The target was the type III secretion chaperone SycD/LcrH from Protochlamydia.

Target sequence: MKLKMEILFMKTHRHVDLEKLEEIKRICFLHLLEDGLLSKSSFDLDPEKMTKLYSRAYQLYTAGKFQNAQAIFSLLALVEYNEFNFIYGWASCCLMLKEYEKAAEGYIRCGMLDLKNPLPYFYAADCYLNKQERVSACIALQIVIRRAQLNSQYSEIQKRAEMTLETLMPSQQKTKQPRHHDY

Starting minibinder sequence: MSEQERTFNLLSSITRKLIKQARSQLADERASANPDPDTIEALEEAIAEGERTLAEGDVSDPASVIALKEIVKYLINTLLKILLDKIDNEPN

Predicted structure:
Amino acid sequence: MKLKMEILFMKTHRHVDLEKLEEIKRICFLHLLEDGLLSKSSFDLDPEKMTKLYSRAYQLYTAGKFQNAQAIFSLLALVEYNEFNFIYGWASCCLMLKEYEKAAEGYIRCGMLDLKNPLPYFYAADCYLNKQERVSACIALQIVIRRAQLNSQYSEIQKRAEMTLETLMPSQQKTKQPRHHDY
Amino acid sequence: MSEQERTFNLLSSITRKLIKQARSQLADERASANPDPDTIEALEEAIAEGERTLAEGDVSDPASVIALKEIVKYLINTLLKILLDKIDNEPN
């Protein structure tokens, strides 16, 4: 059962991820292929203007004005579709607004942009848990653990992901061998 | 689903999200202590054009995809200009 469920989940999740990835790529490629519709050159946006917009969105986020922050991060992400911080800010606003499907999509995209960072998948797992999508949460947590193992700064995130993963896996996965302890 | 249908649906979805964002900014501007009539007019015009483009859009007509691309650019430019102007005019 464990192996069959993992294979089924990998096929189902891979299929869903590939469709979501292709949809995100289409949106981004539409902007690129259509003469850089949302490129910085199309909007007369220099680095100073981009910094002003990002700083404003961050200030709104820290002030708890998540809808207003989300709006700015959304525009930034449409203009610079491969910028991790814009997508991460947008996804974090979605999460705080309890828009878990959007938040998970944004965090998955962030995880594809920074292959060594476990944090986007940690928050994606949180989104999946809030949607009661147990299998997707388990896969996201396994990715967290794999990435976090590579850098000790993430040891607390790794520990939390391992504990959460254990609670999602039924007790039938526990070893039945008695531990050898002092008697 | 064809590529043209996927493109039309994605652009329509983006346009609807941008209209919602423009409506939210319009409501905030109208409720502010000193509403800027130029900001209100720019938002009202962008929303009306966005809504017209969606209503006249036909998934089978390539001209509708072109119109949706142009309205997405117009809405984003309108929203960005208003945001940048507000940031530049804040006392802090």
């Amino acid at each position: 059962m464990k192996l069959k469920m993992e294979i089924l989940f990998m096929k189902t999740h891979r299929h869903v991820d590939l469709e979501k990835l292709e949809e995100i790529k289409r949106i981004c490629f539409l902007h690129l292929l259509e003469d850089g519709l949302l490129s910085k050159s199309s909007f007369d946006l220099d680095p100073e203007k981009m910094t002003k917009l990002y700083s404003r969105a961050y200030q709104l986020y820290t002030a708890g004005k998540f809808q207003n922050a989300q709006a700015i991060f959304s525009l930034l992400a449409l203009v610079e579709y491969n910028e991790f911080n814009f997508i991460y800010g947008w996804a974090s606003c979605c999460l705080m607004l309890k828009e878990y499907e959007k938040a998970a999509e944004g965090y998955i995209r962030c995880g594809m942009l920074d292959l060594k960072n476990p944090l986007p998948y940690f928050y994606a797992a949180d989104c999946y848990l809030n949607k009661q999508e147990r299998v997707s949460a388990c896969i996201a947590l396994q990715i967290v653990i794999r990435r976090a193992q590579l850098n000790s700064q993430y040891s607390e995130i790794q520990k939390r992901a391992e504990m959460t993963l254990e609670t999602l896996m039924p007790s039938q996965q526990k070893t039945k061998q008695p531990r050898h302890h002092d008697y | 689903m064809s590529e043209q249908e996927r493109t039309f649906n994605l652009l329509s979805s983006i346009t609807r999200k941008l209209i919602k964002q423009a409506r939210s900014q319009l409501a905030d501007e109208r409720a502010s202590a000193n509403p800027d009539p130029d900001t209100i007019e720019a938002l009202e015009e962008a929303i009306a054009e966005g809504e017209r483009t969606l209503a006249e859009g036909d998934v089978s007509d390539p001209a509708s995809v072109i119109a949706l691309k142009e309205i997405v650019k117009y809405l984003i430019n309108t929203l960005l200009k208003i945001l940048l102007d507000k940031i530049d005019n804040e006392p802090n």

All structures and binding outcomes described here were predicted from computed models, not measured.

The first mutant combined Ser2→Thr and Lys17→Arg in the binder and was predicted to bind more strongly than the starting design. Position 2, in a loop, made no lasting contact before or after. In helix 1, Arg17 grazed the target's Leu78, where lysine had found no steady partner. The binder also shifted: its Thr7 and Lys69 met the target's Leu37, and its Lys73 gained a contact with the target's Phe43 that its Leu80 lost. This repacking may explain the gain, but neither edit could be credited alone. Both were carried forward.

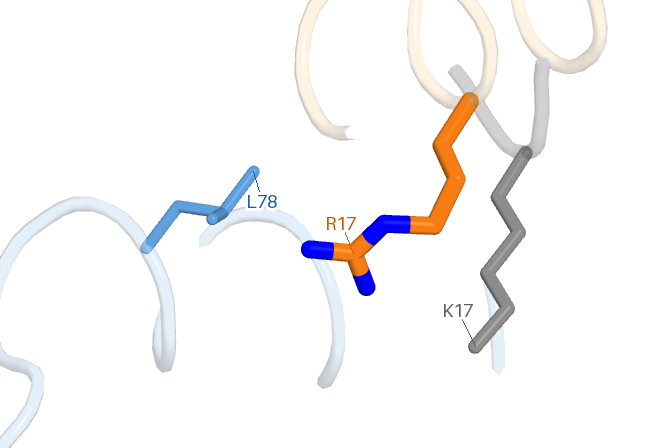
Lys17→Arg beside the target's Leu78, with the old side chain in gray, the new one in orange and the target residue in blue. Each close-up shows one of several predicted models, with close polar atoms joined by dashes; only those that persist from model to model count as bonds in the text.

The prediction for Gln21→Lys, in helix 1, was much weaker binding than that of the best design so far. The binder's Gln21 had rested against the target's Ala71 and Leu75 and formed a hydrogen bond to the backbone of Ala71. With lysine, the binder could not be placed reliably. A charge was probably hard to accommodate against these nonpolar residues, and the edit was dropped.

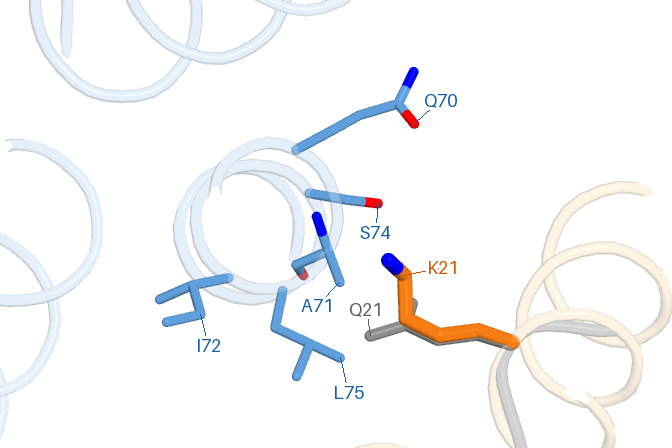
Gln21→Lys, laid onto the earlier design's pose, near the target's Ala71, Ser74 and Leu75.

With Leu83→Val in helix 3, the binder was expected to bind worse. Its Leu83 had lain against the target's Ile72, whereas valine met the target's Leu21 in a different binding arrangement. The shorter side chain may have lacked the reach to hold the original site. Leucine was retained.

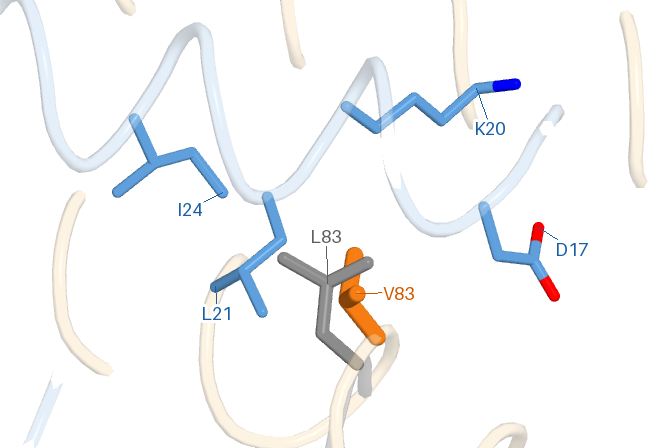
Leu83→Val, with the old binder laid onto the new pose, near the target's Lys20, Leu21 and Ile24.

Following Gln21→Thr, computed affinity increased relative to the best design so far. Threonine gave up glutamine's hydrogen bond and its packing against the target's Ala71 and Leu75, keeping only a glancing contact with Ala71. The contacts alone did not explain the gain, although a compact, neutral side chain may have fitted more easily between the helices. The edit was kept.

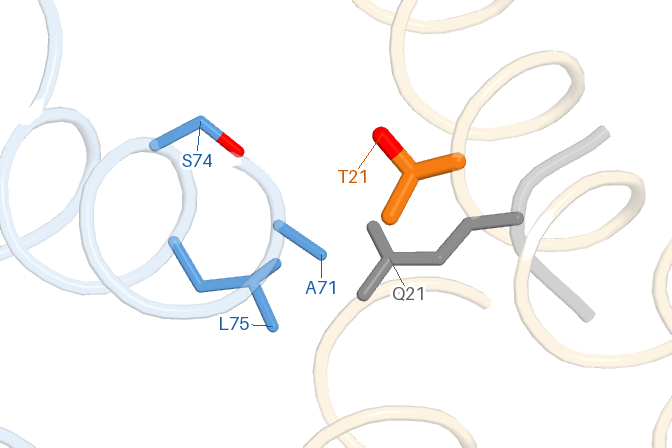
Gln21→Thr beside the target's Ala71, Ser74 and Leu75.

Lys69→Leu, in helix 3, was expected to strengthen the complex. Lysine had touched the target's Leu37, and leucine engaged both Leu37 and Leu38, plausibly a better match for this hydrophobic stretch of loop. Elsewhere, the binder's Arg17 gained packing against the target's Trp90 and a salt bridge to its Glu105, while also approaching the like charge of its Lys25. Leu69 was carried forward.

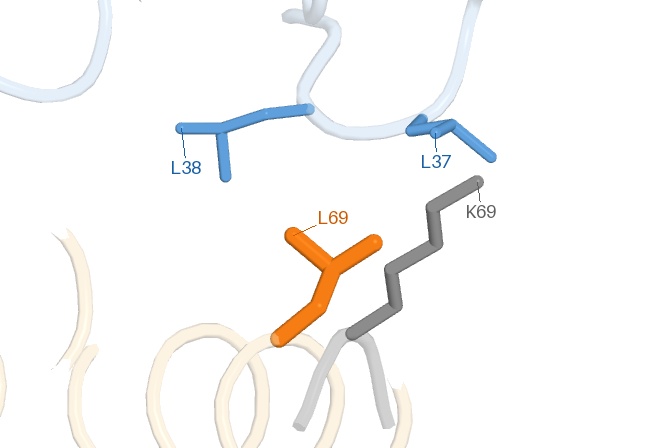
Lys69→Leu beside the target's Leu37 and Leu38.

Ile87→Arg, near the end of helix 3, yielded a much looser binder in the prediction. Isoleucine had nestled against the target's Lys52, Leu53 and Arg56, but the mutant had no dependable docked position. Lysine and arginine offer nonpolar stems for packing, yet their tips are positive, so an incoming arginine probably met repulsion. Isoleucine stayed.

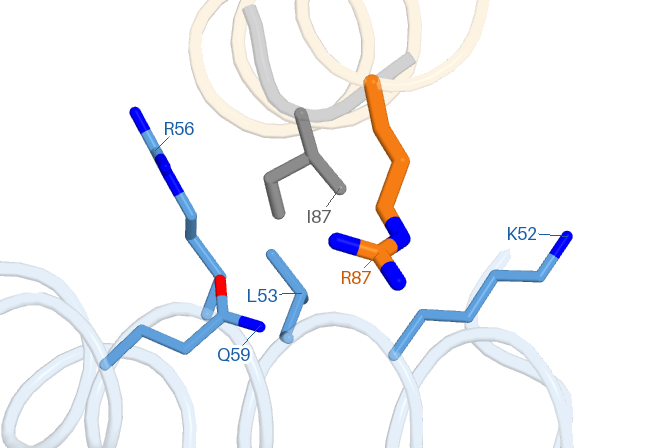
Ile87→Arg among the target's Lys52, Leu53, Arg56 and Gln59.

In the calculations, Leu18→Phe was predicted to weaken binding greatly. This helix 1 leucine had touched the target's Leu78, and the ring reached Leu75 as well. However, the binder shifted, and its Arg17 left the target's Trp90, Glu105 and Lys25. The extra bulk may have gained local contact at the expense of the wider fit. The edit was set aside.

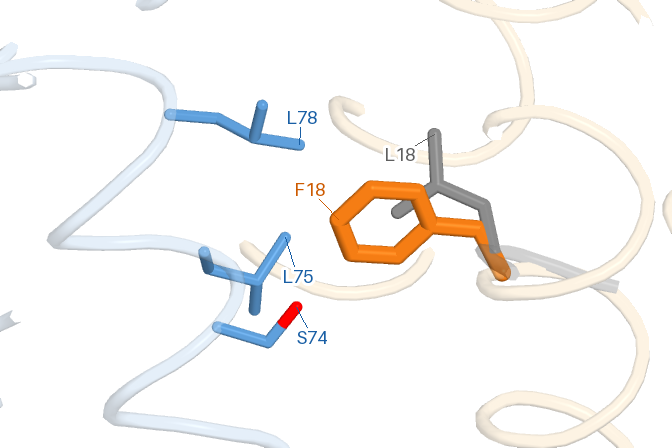
Leu18→Phe beside the target's Ser74, Leu75 and Leu78.

The expectation for Leu80→Val, in helix 3, was far weaker binding. Leucine had spanned the target's Leu45 and Leu75, whereas valine reached only Leu45. The binder moved, bringing its Leu84 against the target's Lys52 and again drawing its Arg17 away from the target's Trp90, Glu105 and Lys25. Valine was apparently hydrophobic enough but too short to keep the helix seated, and leucine remained.

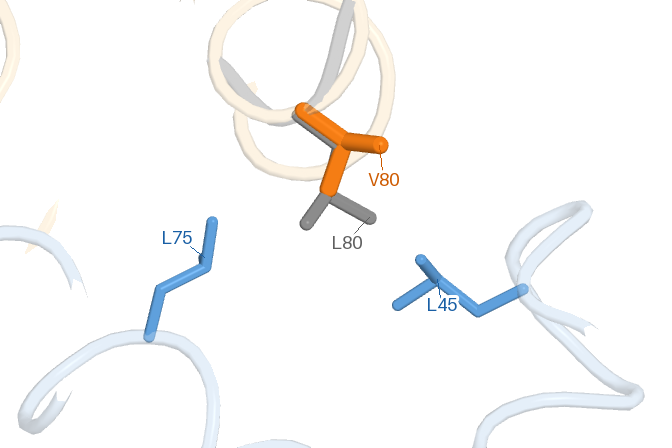
Leu80→Val, with the old binder laid onto the new pose, beside the target's Leu45 and Leu75.

When Leu10→Phe was made in helix 1, the binder was predicted to bind better. Leucine had contacted the target's Lys25 and Phe29; phenylalanine kept both and added Cys28, Leu32 and Tyr81. A broad, flat ring seemed to fill this partly aromatic patch more completely. Meanwhile, the binder's Asn77 gained a hydrogen bond to the backbone of the target's Asp44, and the binder's Ile76 lost touch with the target's Leu78. This mutant became the best design so far.

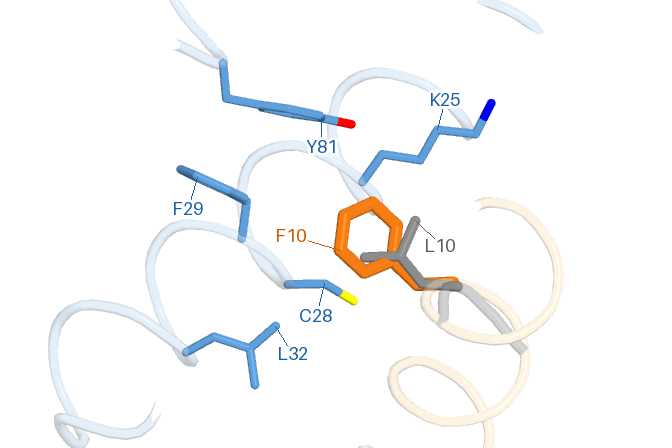
Leu10→Phe among the target's Lys25, Cys28, Phe29, Leu32 and Tyr81.

After Leu83→Arg, modelled affinity fell sharply against the best design so far. Leucine had supplied a nonpolar contact with the target's Ile72, and with arginine no convincing complex emerged. Together with the valine mutant, this suggested that the site needed both hydrophobic character and a suitable shape. The edit was discarded.

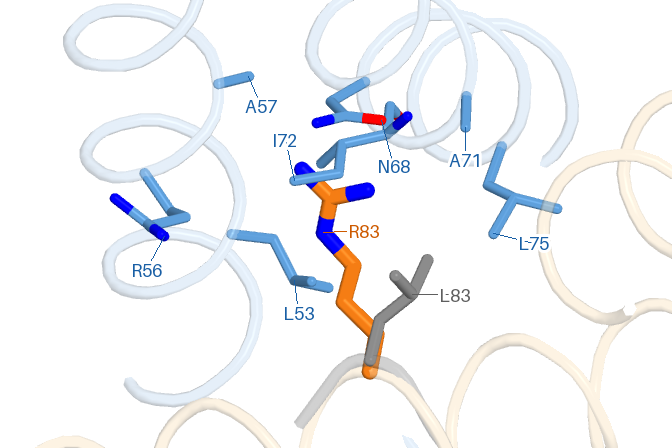
Leu83→Arg, laid onto the earlier design's pose, near the target's Leu53, Arg56, Ile72 and Leu75.

Together, Phe10→Lys in helix 1 and Leu84→Ile in helix 3 were expected to weaken the complex severely. The binder docked differently. Its Lys10 left the patch that the ring had occupied, touching the target's His31 and forming a salt bridge with its Asp35. The binder's Ile84 kept contact with the target's Leu53 but exchanged Lys49 for Leu75. Loss of the ring was a plausible cause, though the effects of the two edits could not be separated. Neither was kept.

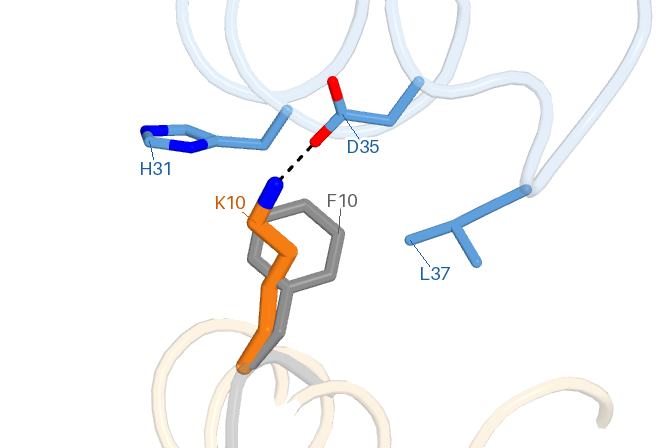
Phe10→Lys, with the old binder laid onto the new pose, near the target's His31, Asp35 and Leu37.

Ser24→Ala, in helix 1, yielded a binder predicted to be about equivalent to the best design so far. Serine had formed a hydrogen bond with the target's Gln67, while alanine had no persistent partner. The bond evidently contributed little, perhaps because water could satisfy the same groups almost as well. Serine was left in place.

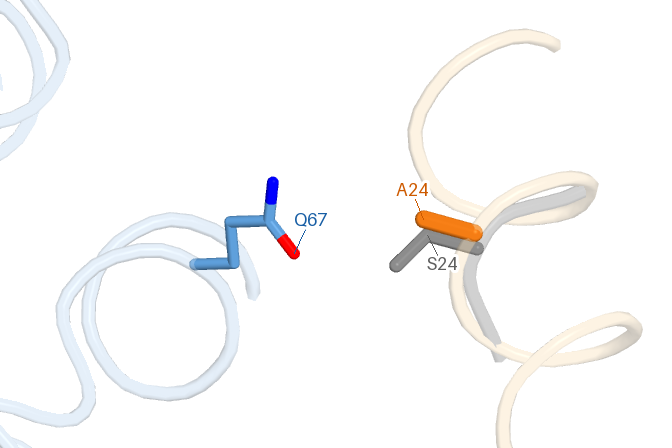
Ser24→Ala beside the target's Gln67.

Thr21→Lys was predicted to weaken binding by a large margin. Threonine had by then settled against the target's Ala71, whereas lysine only brushed its Ser74. The binder's Ile76 regained the target's Leu78, but the binder's Arg17, Lys20 and Ser24 lost their respective contacts with the target's Trp90, Glu99 and Gln67. Lysine had now fared poorly in place of both glutamine and threonine, suggesting that a long, charged side chain disturbed this stretch of helix 1. Threonine was retained.

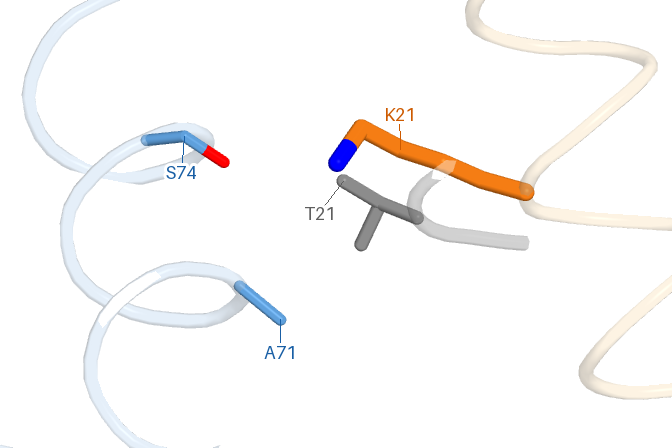
Thr21→Lys beside the target's Ala71 and Ser74.

For Lys73→Trp, in helix 3, the forecast was a large loss of binding. Lysine had donated a hydrogen bond to the backbone of the target's Leu37 while lying along its Leu38 and Ser42. The mutant could not be positioned with confidence. A rigid, bulky indole probably could not follow this loop as the flexible lysine had, and the edit was not adopted.

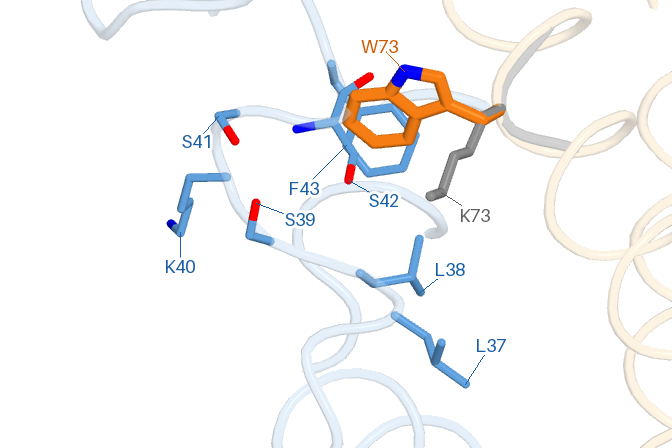
Lys73→Trp, laid onto the earlier design's pose, near the target's Leu37, Leu38, Ser42 and Phe43.

With Phe10→Ile, the binder was expected to bind far worse. Isoleucine made no stable contact where the ring had engaged the target's Lys25, Cys28, Phe29, Leu32 and Tyr81. The binder's Arg6, Arg17 and Lys20 also parted from the target's Ile24, Trp90 and Glu99, respectively. Since leucine had reached part of the patch and phenylalanine more of it, shape and reach appeared to matter beyond hydrophobicity alone. Phenylalanine stayed.

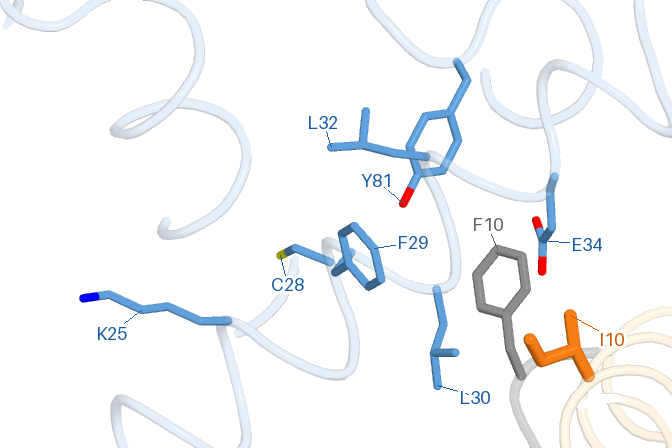
Phe10→Ile near the target's Lys25, Cys28, Phe29, Leu32 and Tyr81.

The best design overall carried Ser2→Thr, Leu10→Phe, Lys17→Arg, Gln21→Thr and Lys69→Leu. It was predicted to bind far better than the starting design, and its interface was modelled with confidence.

Final minibinder sequence: MTEQERTFNFLSSITRRLIKTARSQLADERASANPDPDTIEALEEAIAEGERTLAEGDVSDPASVIALLEIVKYLINTLLKILLDKIDNEPN

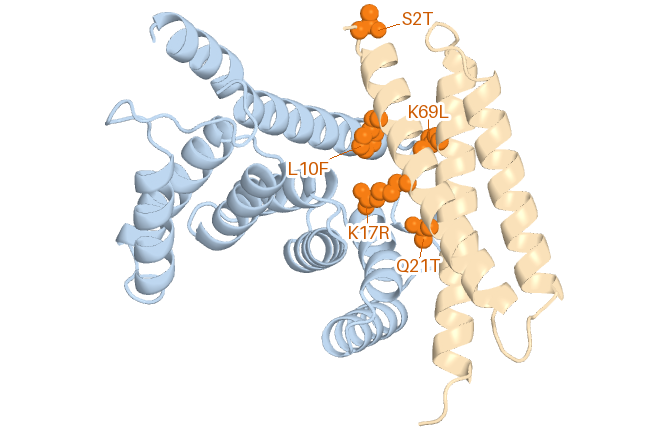
The whole final complex, with the target in pale blue, the binder in pale orange and the side chains that differ from the start as orange spheres.

For this target, the predictions favored a largely hydrophobic face carried by two binder helices. On helix 1, they preferred an aromatic ring at position 10, against the target's patch around Phe29 and Tyr81. They also preferred leucine at 18, against the target's Leu78, and a small, neutral threonine at 21, against its Ala71. The binder's Arg17 ended up lying against the target's Leu78 and Trp90 and hydrogen bonding to its Ser74, although that edit was never tested alone. The hydrogen bond from the binder's Ser24 appeared dispensable.

On helix 3, the predictions favored leucines at 69, 80 and 83, facing the target's Leu37 and Leu38, its Leu45 and its Ile72, respectively. They also favored isoleucine at 87, against the target's Leu53 and Arg56, and a flexible lysine at 73 that could reach the target's loop backbone. Salt bridges from the binder's Lys20, Asp88 and Glu90 to the target's Glu99, Lys52 and Arg56 accompanied this packing, but their worth was untested. The changes to avoid, on these predictions, were positive charge at binder positions 21, 83 and 87, shortening to valine at 80 and 83, bulky rings at 18 and 73, and loss of the ring at 10.